The starting design is a 63-residue minibinder that lays its first and third helices against a helical face of a PilZ domain-containing protein from Vibrio.

Target sequence: MGHSISTQTRQYYRLRYPKTERPRIKAWGQQFPVTEISEKGLRLLFSSEVKVGRGTEVEGVVILSSGESVEIKGEVLRLDGAELVIKLAEGPSLKHMTAEQIRIRKKYPGFFDSIKTKNESNRQAD

Starting design: SRALEELLQAFRDLGYSPAIIARVARIYRRELRRYPNADEEEEESAEARVFNEEFWDAVLRVV

The predicted pose of the binder on its target:
């Protein structure tokens, strides 16, 4: 019997953006491209002289391509390469994520093909 | 279920027809049957596993 939620993360509502569709987040008086977003997390490309570390509070606004603004609050977990990883206390709702998942997946179906094959890899008989 | 009702409300707010919303609900319930209630009896955990790549794939075929 599995240990439940730690092995059953909500990866389905994490959305990785194609490069041309990355929304911008306004934080620390600057703007950064968002590479990945979910209700509980966000990754942005960090290219600032300002030093940030684990535990740094983040308050900002993500501007979706619809024009809708999503207020976020959270804290920095780490820098992963060029991506700053942020845990969200406040982030997009399920409604926001549903709209974004449908919009992006409809516009860029090939971008997500590699993601969907992970389930088939787990069950493959090749 | 709470996640299902929130999901359906999201589709209503986005302007999808009741027929499409009914199909989305059917997809959700189909996926939910793959993850029967755990011994913790937390519907929320099973609902979290429903929102996977197969789910979004199926939803995209009807929207």
């Amino acid at each position: 019997m599995g240990h439940s939620i730690s092995t059953q993360t909500r990866q389905y509502y994490r959305l990785r953006y194609p490069k041309t569709e990355r929304p911008r987040i306004k934080a620390w008086g600057q703007q950064f491209p968002v590479t990945e977003i979910s209700e509980k997390g966000l990754r942005l490309l960090f290219s600032s002289e300002v030093k940030v570390g684990r535990g740094t509070e983040v308050e900002g606004v993500v501007i979706l391509s619809s024009g809708e603004s999503v207020e976020i609050k959270g804290e920095v977990l780490r820098l992963d390469g060029a991506e700053l990883v942020i845990k969200l206390a406040e982030g997009p709702s399920l409604k926001h994520m549903t709209a974004e998942q449908i919009r992006i997946r409809k516009k860029y179906p090939g971008f997500f093909d590699s993601i969907k094959t992970k389930n088939e890899s787990n069950r493959q008989a090749d | 279920s709470r996640a299902l009702e929130e999901l359906l409300q999201a589709f209503r707010d986005l302007g999808y027809s009741p027929a499409i919303i009914a199909r989305v609900a059917r997809i959700y319930r189909r996926e939910l049957r793959r993850y029967p209630n755990a011994d913790e009896e937390e519907e929320e955990s099973a609902e979290a596993r429903v929102f996977n790549e197969e789910f979004w794939d199926a939803v995209l075929r009807v929207v």

From helix 1 and the loop after it, the binder's A10, F11, D13, L14 and Y16 cover the target's K95, T98, A99 and I102. From helix 3, W56 and L60 rest on the same face, while E53 and D57 form salt bridges with the target's R105 and K116, respectively.

Nothing here was measured: the structures and all effects on binding are a model's predictions. Each mutant carries swaps in the binder and is compared with the parent sequence, the best design so far.

What happens when helix 3 takes R49L and W56F?

Result: Predicted affinity is about the same, and neither swap is kept. Position 49 has no steady contact either way. In a shifted pose, phenylalanine retains tryptophan's contacts with the target's T98, Q101 and R105 and adds Y13 and I102, suggesting that a smaller aromatic ring can serve here.

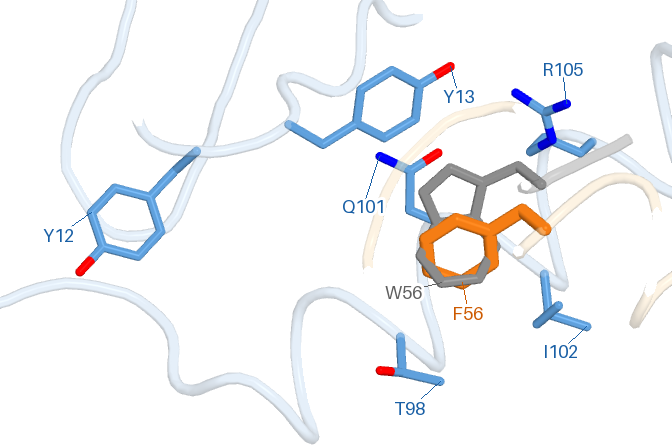
W56F near the target's Y13, T98, Q101, I102 and R105, with the old side chain gray, the new one orange and target residues blue. Throughout, dashed lines are the polar contacts of just the one model drawn; the text follows the consensus of the predictions, so the two can differ.

How does the binder fare with A10E in helix 1 and A48I in helix 3?

Result: Predicted affinity is much lower. The original alanines sit against the target's K95 and graze its Y12, respectively. Larger side chains may crowd these sites, but the mutant cannot be placed reliably, so the cause is uncertain.

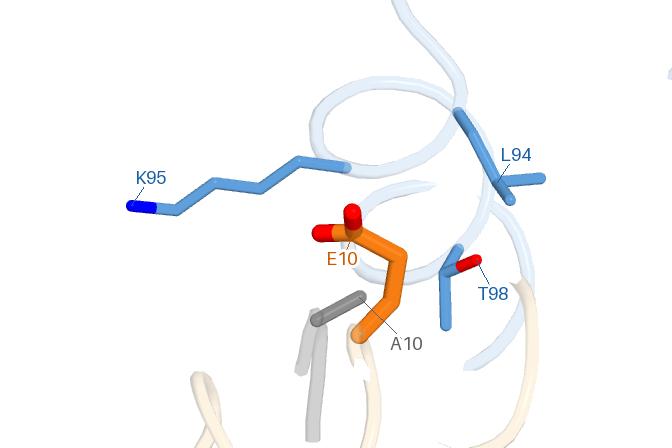
A10E with the target's L94, K95 and T98.

What about L7I and A10Y, both in helix 1?

Result: This pair lowers predicted affinity. In the parent sequence, L7 just brushes the target's L94 and T98, next to A10. Again no dependable pose emerges. Tyrosine may be too bulky, or branched isoleucine may suit the helix less well.

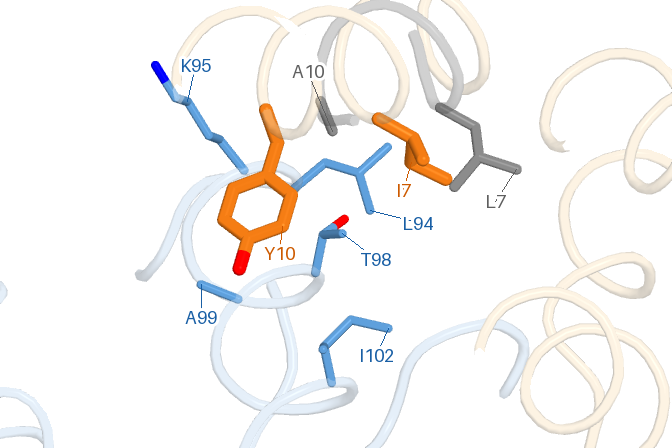
L7I and A10Y near the target's L94, K95 and T98.

What follows from D13Y in helix 1 and S45W in the loop before helix 3?

Result: The mutant has lower predicted affinity. Tyrosine lies against the target's K95 as aspartate did, and tryptophan reaches the target's R10 where serine had no steady partner. The pose shifts. Losing a negative charge beside lysine might contribute, though the contacts give no clear explanation.

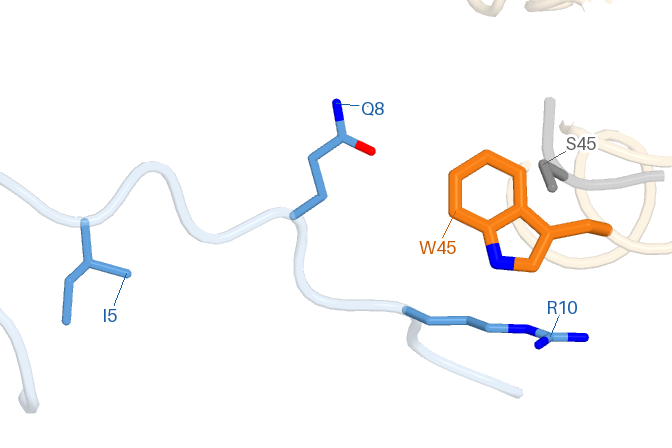
S45W with the target's I5, Q8 and R10.

How do E6R in helix 1 and E43P in the loop before helix 3 affect binding?

Result: Predicted affinity is higher, and both swaps enter the parent sequence. Glutamate 6 only skimmed the target's L94. In a shifted pose, arginine packs against it and forms a salt bridge with the target's E39. That charge match is a plausible cause, although proline 43, without steady contacts, may help by stiffening the loop.

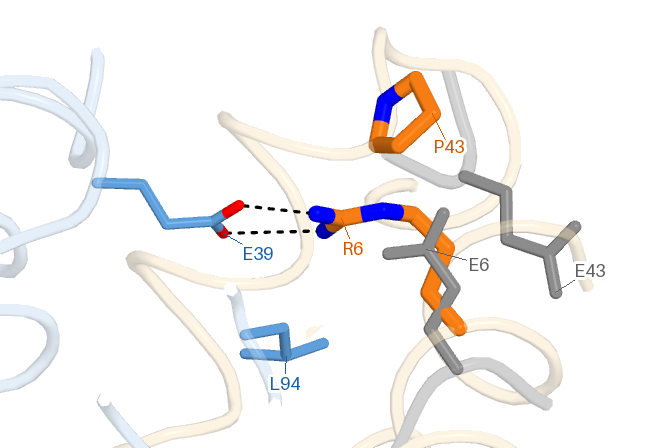
E6R and E43P, shown with the target's E39 and L94.

What if helix 1 takes R6I and the following loop takes Y16F?

Result: Predicted affinity falls sharply. Isoleucine still meets the target's L94 but cannot form the salt bridge, and the pose moves. Phenylalanine keeps tyrosine's contact with the target's I102, so the missing charge is the likelier cause.

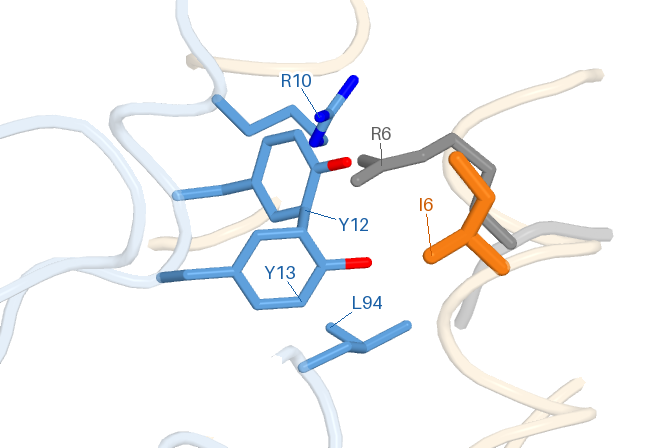
R6I near the target's Y12, Y13 and L94, with the old binder laid onto the new pose.

Do A48V and R49H in helix 3 make a difference?

Result: Predicted affinity hardly moves, and the parent sequence stays. Position 48 trades the target's T9 for Q11 and Y12, while histidine loses arginine's faint contact with the target's I5 and T9. These peripheral contacts appear interchangeable.

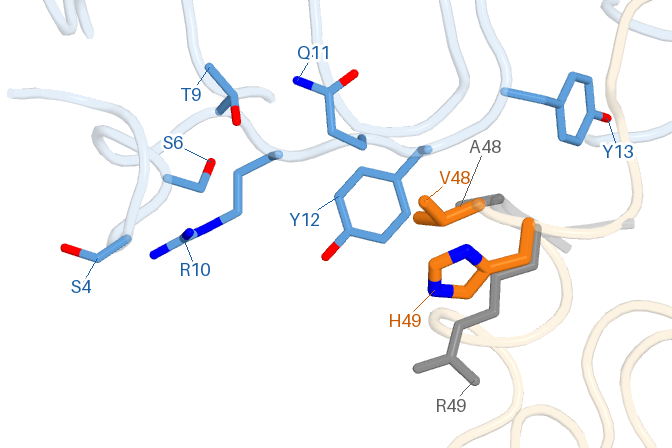
A48V and R49H beside the target's T9, Q11 and Y12.

What is the effect of R6Y in helix 1 with L60A in helix 3?

Result: Lower affinity is predicted. Tyrosine gives up the salt bridge to the target's E39 and scarcely reaches L94. Leucine 60 lay against the target's I102, R105 and K106, whereas alanine, in a shifted pose, keeps only R105. Either loss could matter.

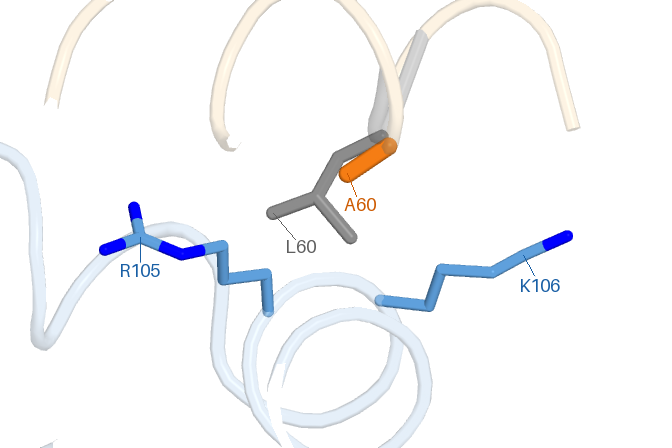
L60A with the target's R105 and K106, with the old binder laid onto the new pose.

How does helix 1 respond to R6N and F11V?

Result: Predicted affinity drops. Asparagine touches the target's L94 but forms no salt bridge. Phenylalanine covered the target's T98 and I102, and the smaller valine only grazes I102. Lost charge pairing and thinner hydrophobic packing may both contribute.

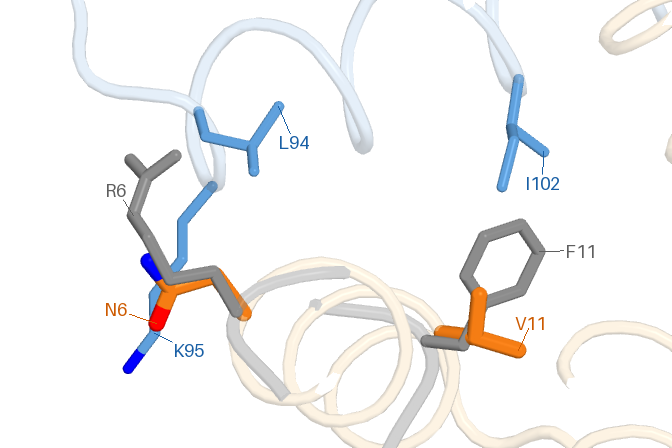
R6N and F11V near the target's L94, K95 and I102, with the old binder laid onto the new pose.

What does the loop swap Y35M do alone?

Result: It leaves predicted affinity essentially unchanged and is not kept. Neither side chain has a steady contact with the target, which probably explains the tolerance.

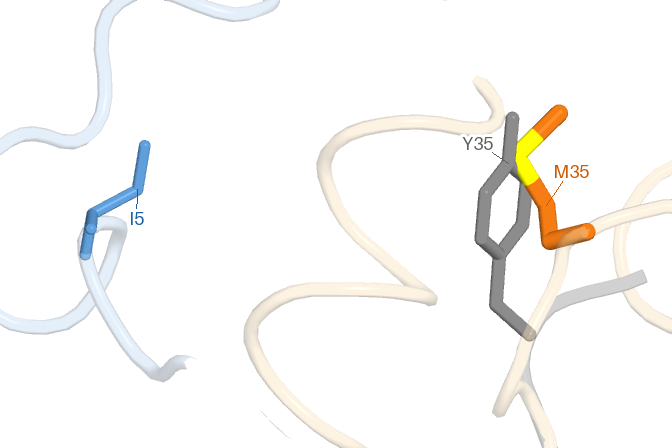
Y35M with the target's I5.

And A46P, at the start of helix 3?

Result: Predicted affinity rises, and P46 joins the parent sequence. Alanine had no steady partner, while proline rests on the target's R123. The pose shifts, bringing the binder's L7 onto the target's Y13 and its E44 into a salt bridge with the target's R43. Proline often suits a helix's first turn, so it may also help by fixing the backbone.

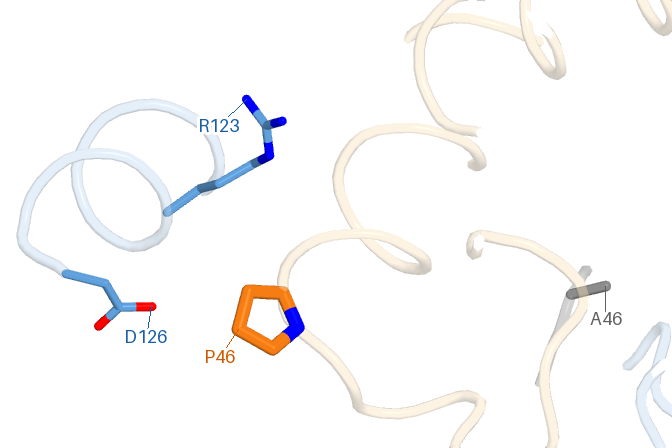
A46P near the target's R123 and D126, with the old binder laid onto the new pose.

What comes of pairing the loop swap E41Y with W56T in helix 3?

Result: The pair gives lower predicted affinity. Position 41 loses a backbone hydrogen bond to the target's R10. Tryptophan spanned the target's Y13, T98, Q101 and R105, but threonine reaches only R105, and the pose changes. Since phenylalanine was tolerated, position 56 seems to need a broad aromatic surface.

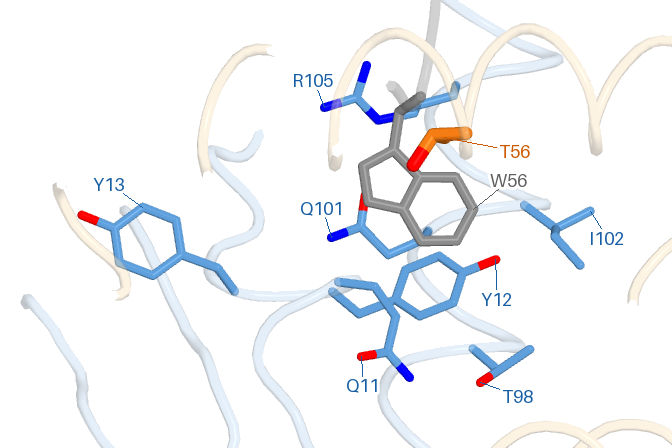
W56T with the target's Y13, T98, Q101 and R105.

How do L7M and A10I play out in helix 1?

Result: Predicted affinity is lower. Methionine keeps leucine's contact with the target's Y13 but loses L94. Isoleucine extends alanine's reach from the target's L94 to K95 and T98, yet the binder's D13 and L14 lose contact with the target's K95 and A99, respectively. Extra bulk at position 10 may displace its neighbors.

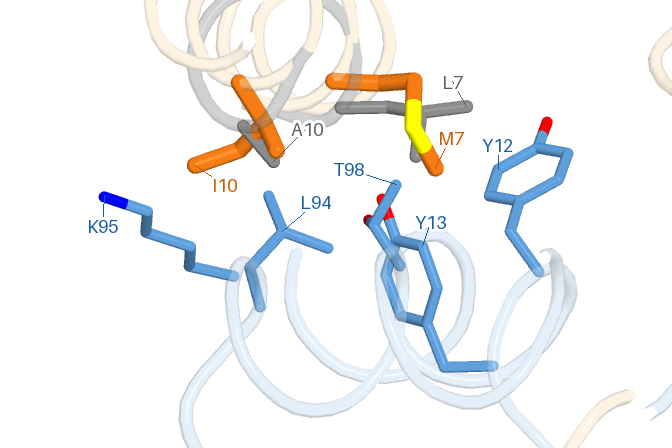
L7M and A10I near the target's Y13, L94, K95 and T98.

Does R2F, at the beginning of helix 1, matter?

Result: No real change in affinity is predicted, so R2 stays. Arginine has no steady contact and phenylalanine only brushes the target's T9, apparently too lightly to count.

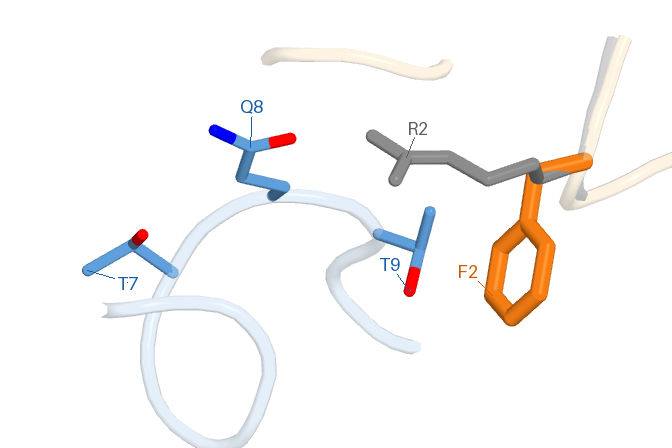
R2F with the target's T7, Q8 and T9.

What happens with D39E in the binder's loop before helix 3?

Result: Predicted affinity holds level, and the swap is dropped. The longer acid trades a backbone hydrogen bond with the target's R10 for contact with Q11, while the binder's E42 gains a salt bridge to that arginine. The changes may offset each other.

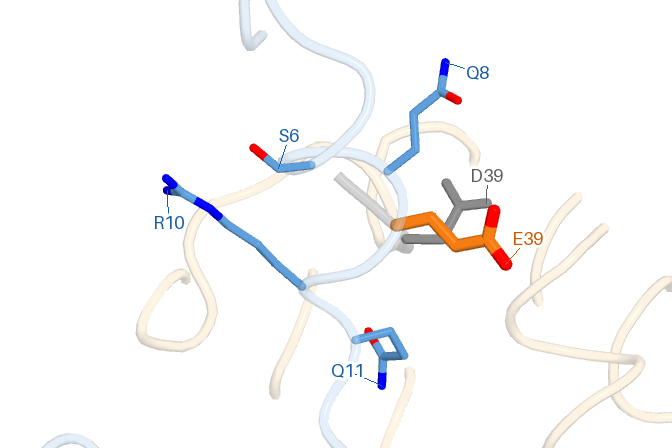
The binder's D39E beside the target's R10 and Q11.

What do N52Q and L60A do together in helix 3?

Result: They raise predicted affinity, and both are carried forward. The longer glutamine stays against the target's Y13 but moves its hydrogen bond from the backbone of the target's R14 to that of Y12. Alanine 60 gives up packing on the target's I102 and K106, keeps R105 and gains a backbone hydrogen bond to K106. The binder's D39 and E41 now make backbone hydrogen bonds to the target's Q11, and its E44 bonds to the target's Y12. L60A also appeared in a losing mutant, so neither swap can be credited alone.

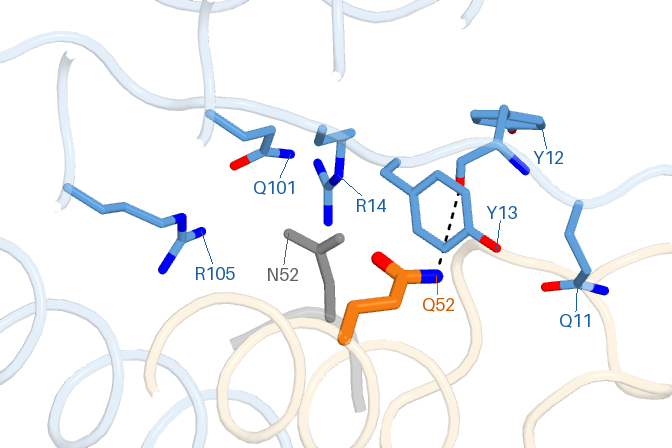
N52Q with the target's Y12, Y13 and R14.

Where do D57V and A60P, near the end of helix 3, lead?

Result: Predicted affinity is much the same, and neither is adopted. Valine removes a salt bridge with the target's K116 but also a like-charge encounter with its D113, which may balance out. Proline lies against the target's R105 and K106 without alanine's hydrogen bond.

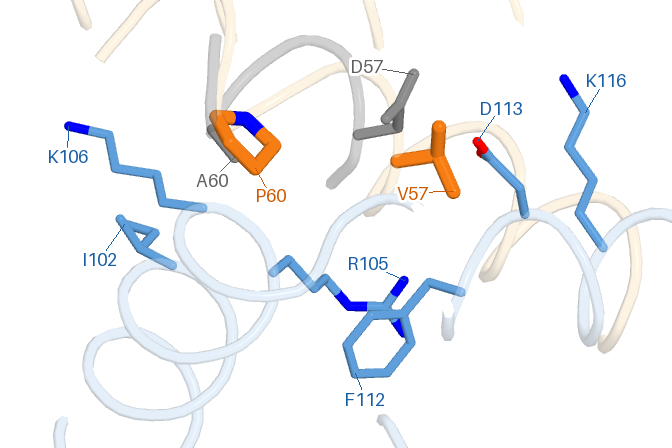
D57V and A60P near the target's R105, K106, D113 and K116.

What is the effect of the loop swap E41A?

Result: Predicted affinity stays about level, so the parent sequence stands. Alanine preserves the hydrogen bond to the target's Q11, as expected for a bond made through the backbone.

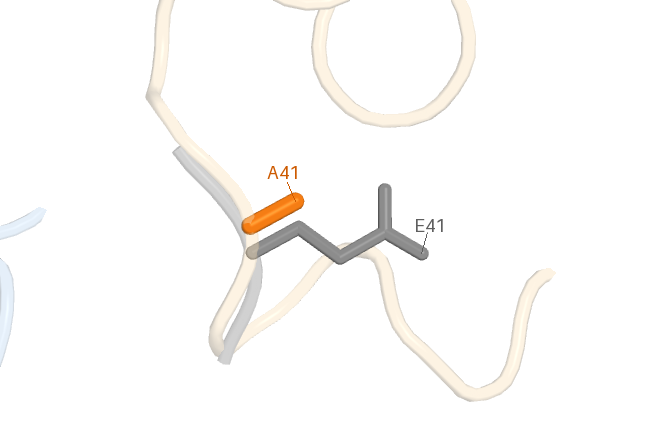
E41A, with no target residue close enough to be drawn.

How do the loop swaps Y16N and A38G turn out?

Result: Predicted affinity goes down. Asparagine loses tyrosine's packing on the target's I102, and glycine loses alanine's slight touch on Q11. The pose shifts, and the binder's D39, E41 and P43 all let go of the target's Q11. A missing ring, a more flexible loop or both could be responsible.

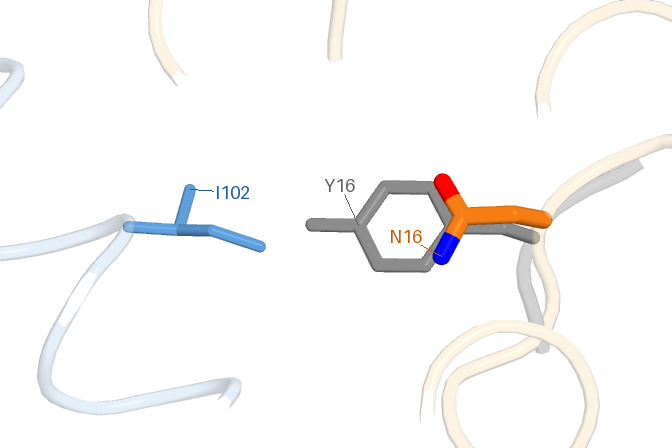
Y16N with the target's I102.

The best design overall carries E6R, E43P, A46P, N52Q and L60A. Its predicted affinity is much higher than the starting design's, and its interface is modelled with confidence.

Final design: SRALERLLQAFRDLGYSPAIIARVARIYRRELRRYPNADEEEPESPEARVFQEEFWDAVARVV

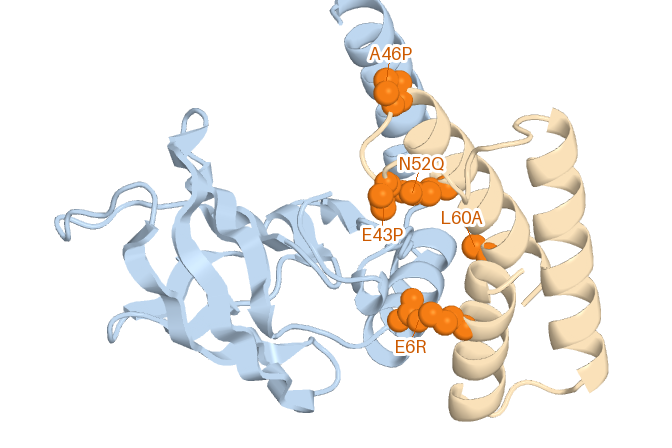
The final complex, with the target pale blue, the binder pale orange and the side chains that differ from the start as orange spheres.

The predictions favor hydrophobic cover for the target's L94, T98, A99 and I102, supplied by the binder's L7, F11, L14 and Y16, with an aromatic ring at 56 reaching the target's Y13, Q101 and R105. Around that core, they favor arginine at 6 facing the target's E39, and the binder's E53 remains paired with the target's R105. Proline suits position 46, beside the target's R123. P43, Q52 and A60 belong to winning pairs, with P43 and Q52 meeting the target's Q11 to Y13 loop.

The predictions argue against enlarging the binder's A10, replacing R6 with an uncharged residue, or putting small side chains at 11, 16 or 56, although each of these was tried only alongside another swap. Binder positions 2, 35 and 49 appear to leave more freedom.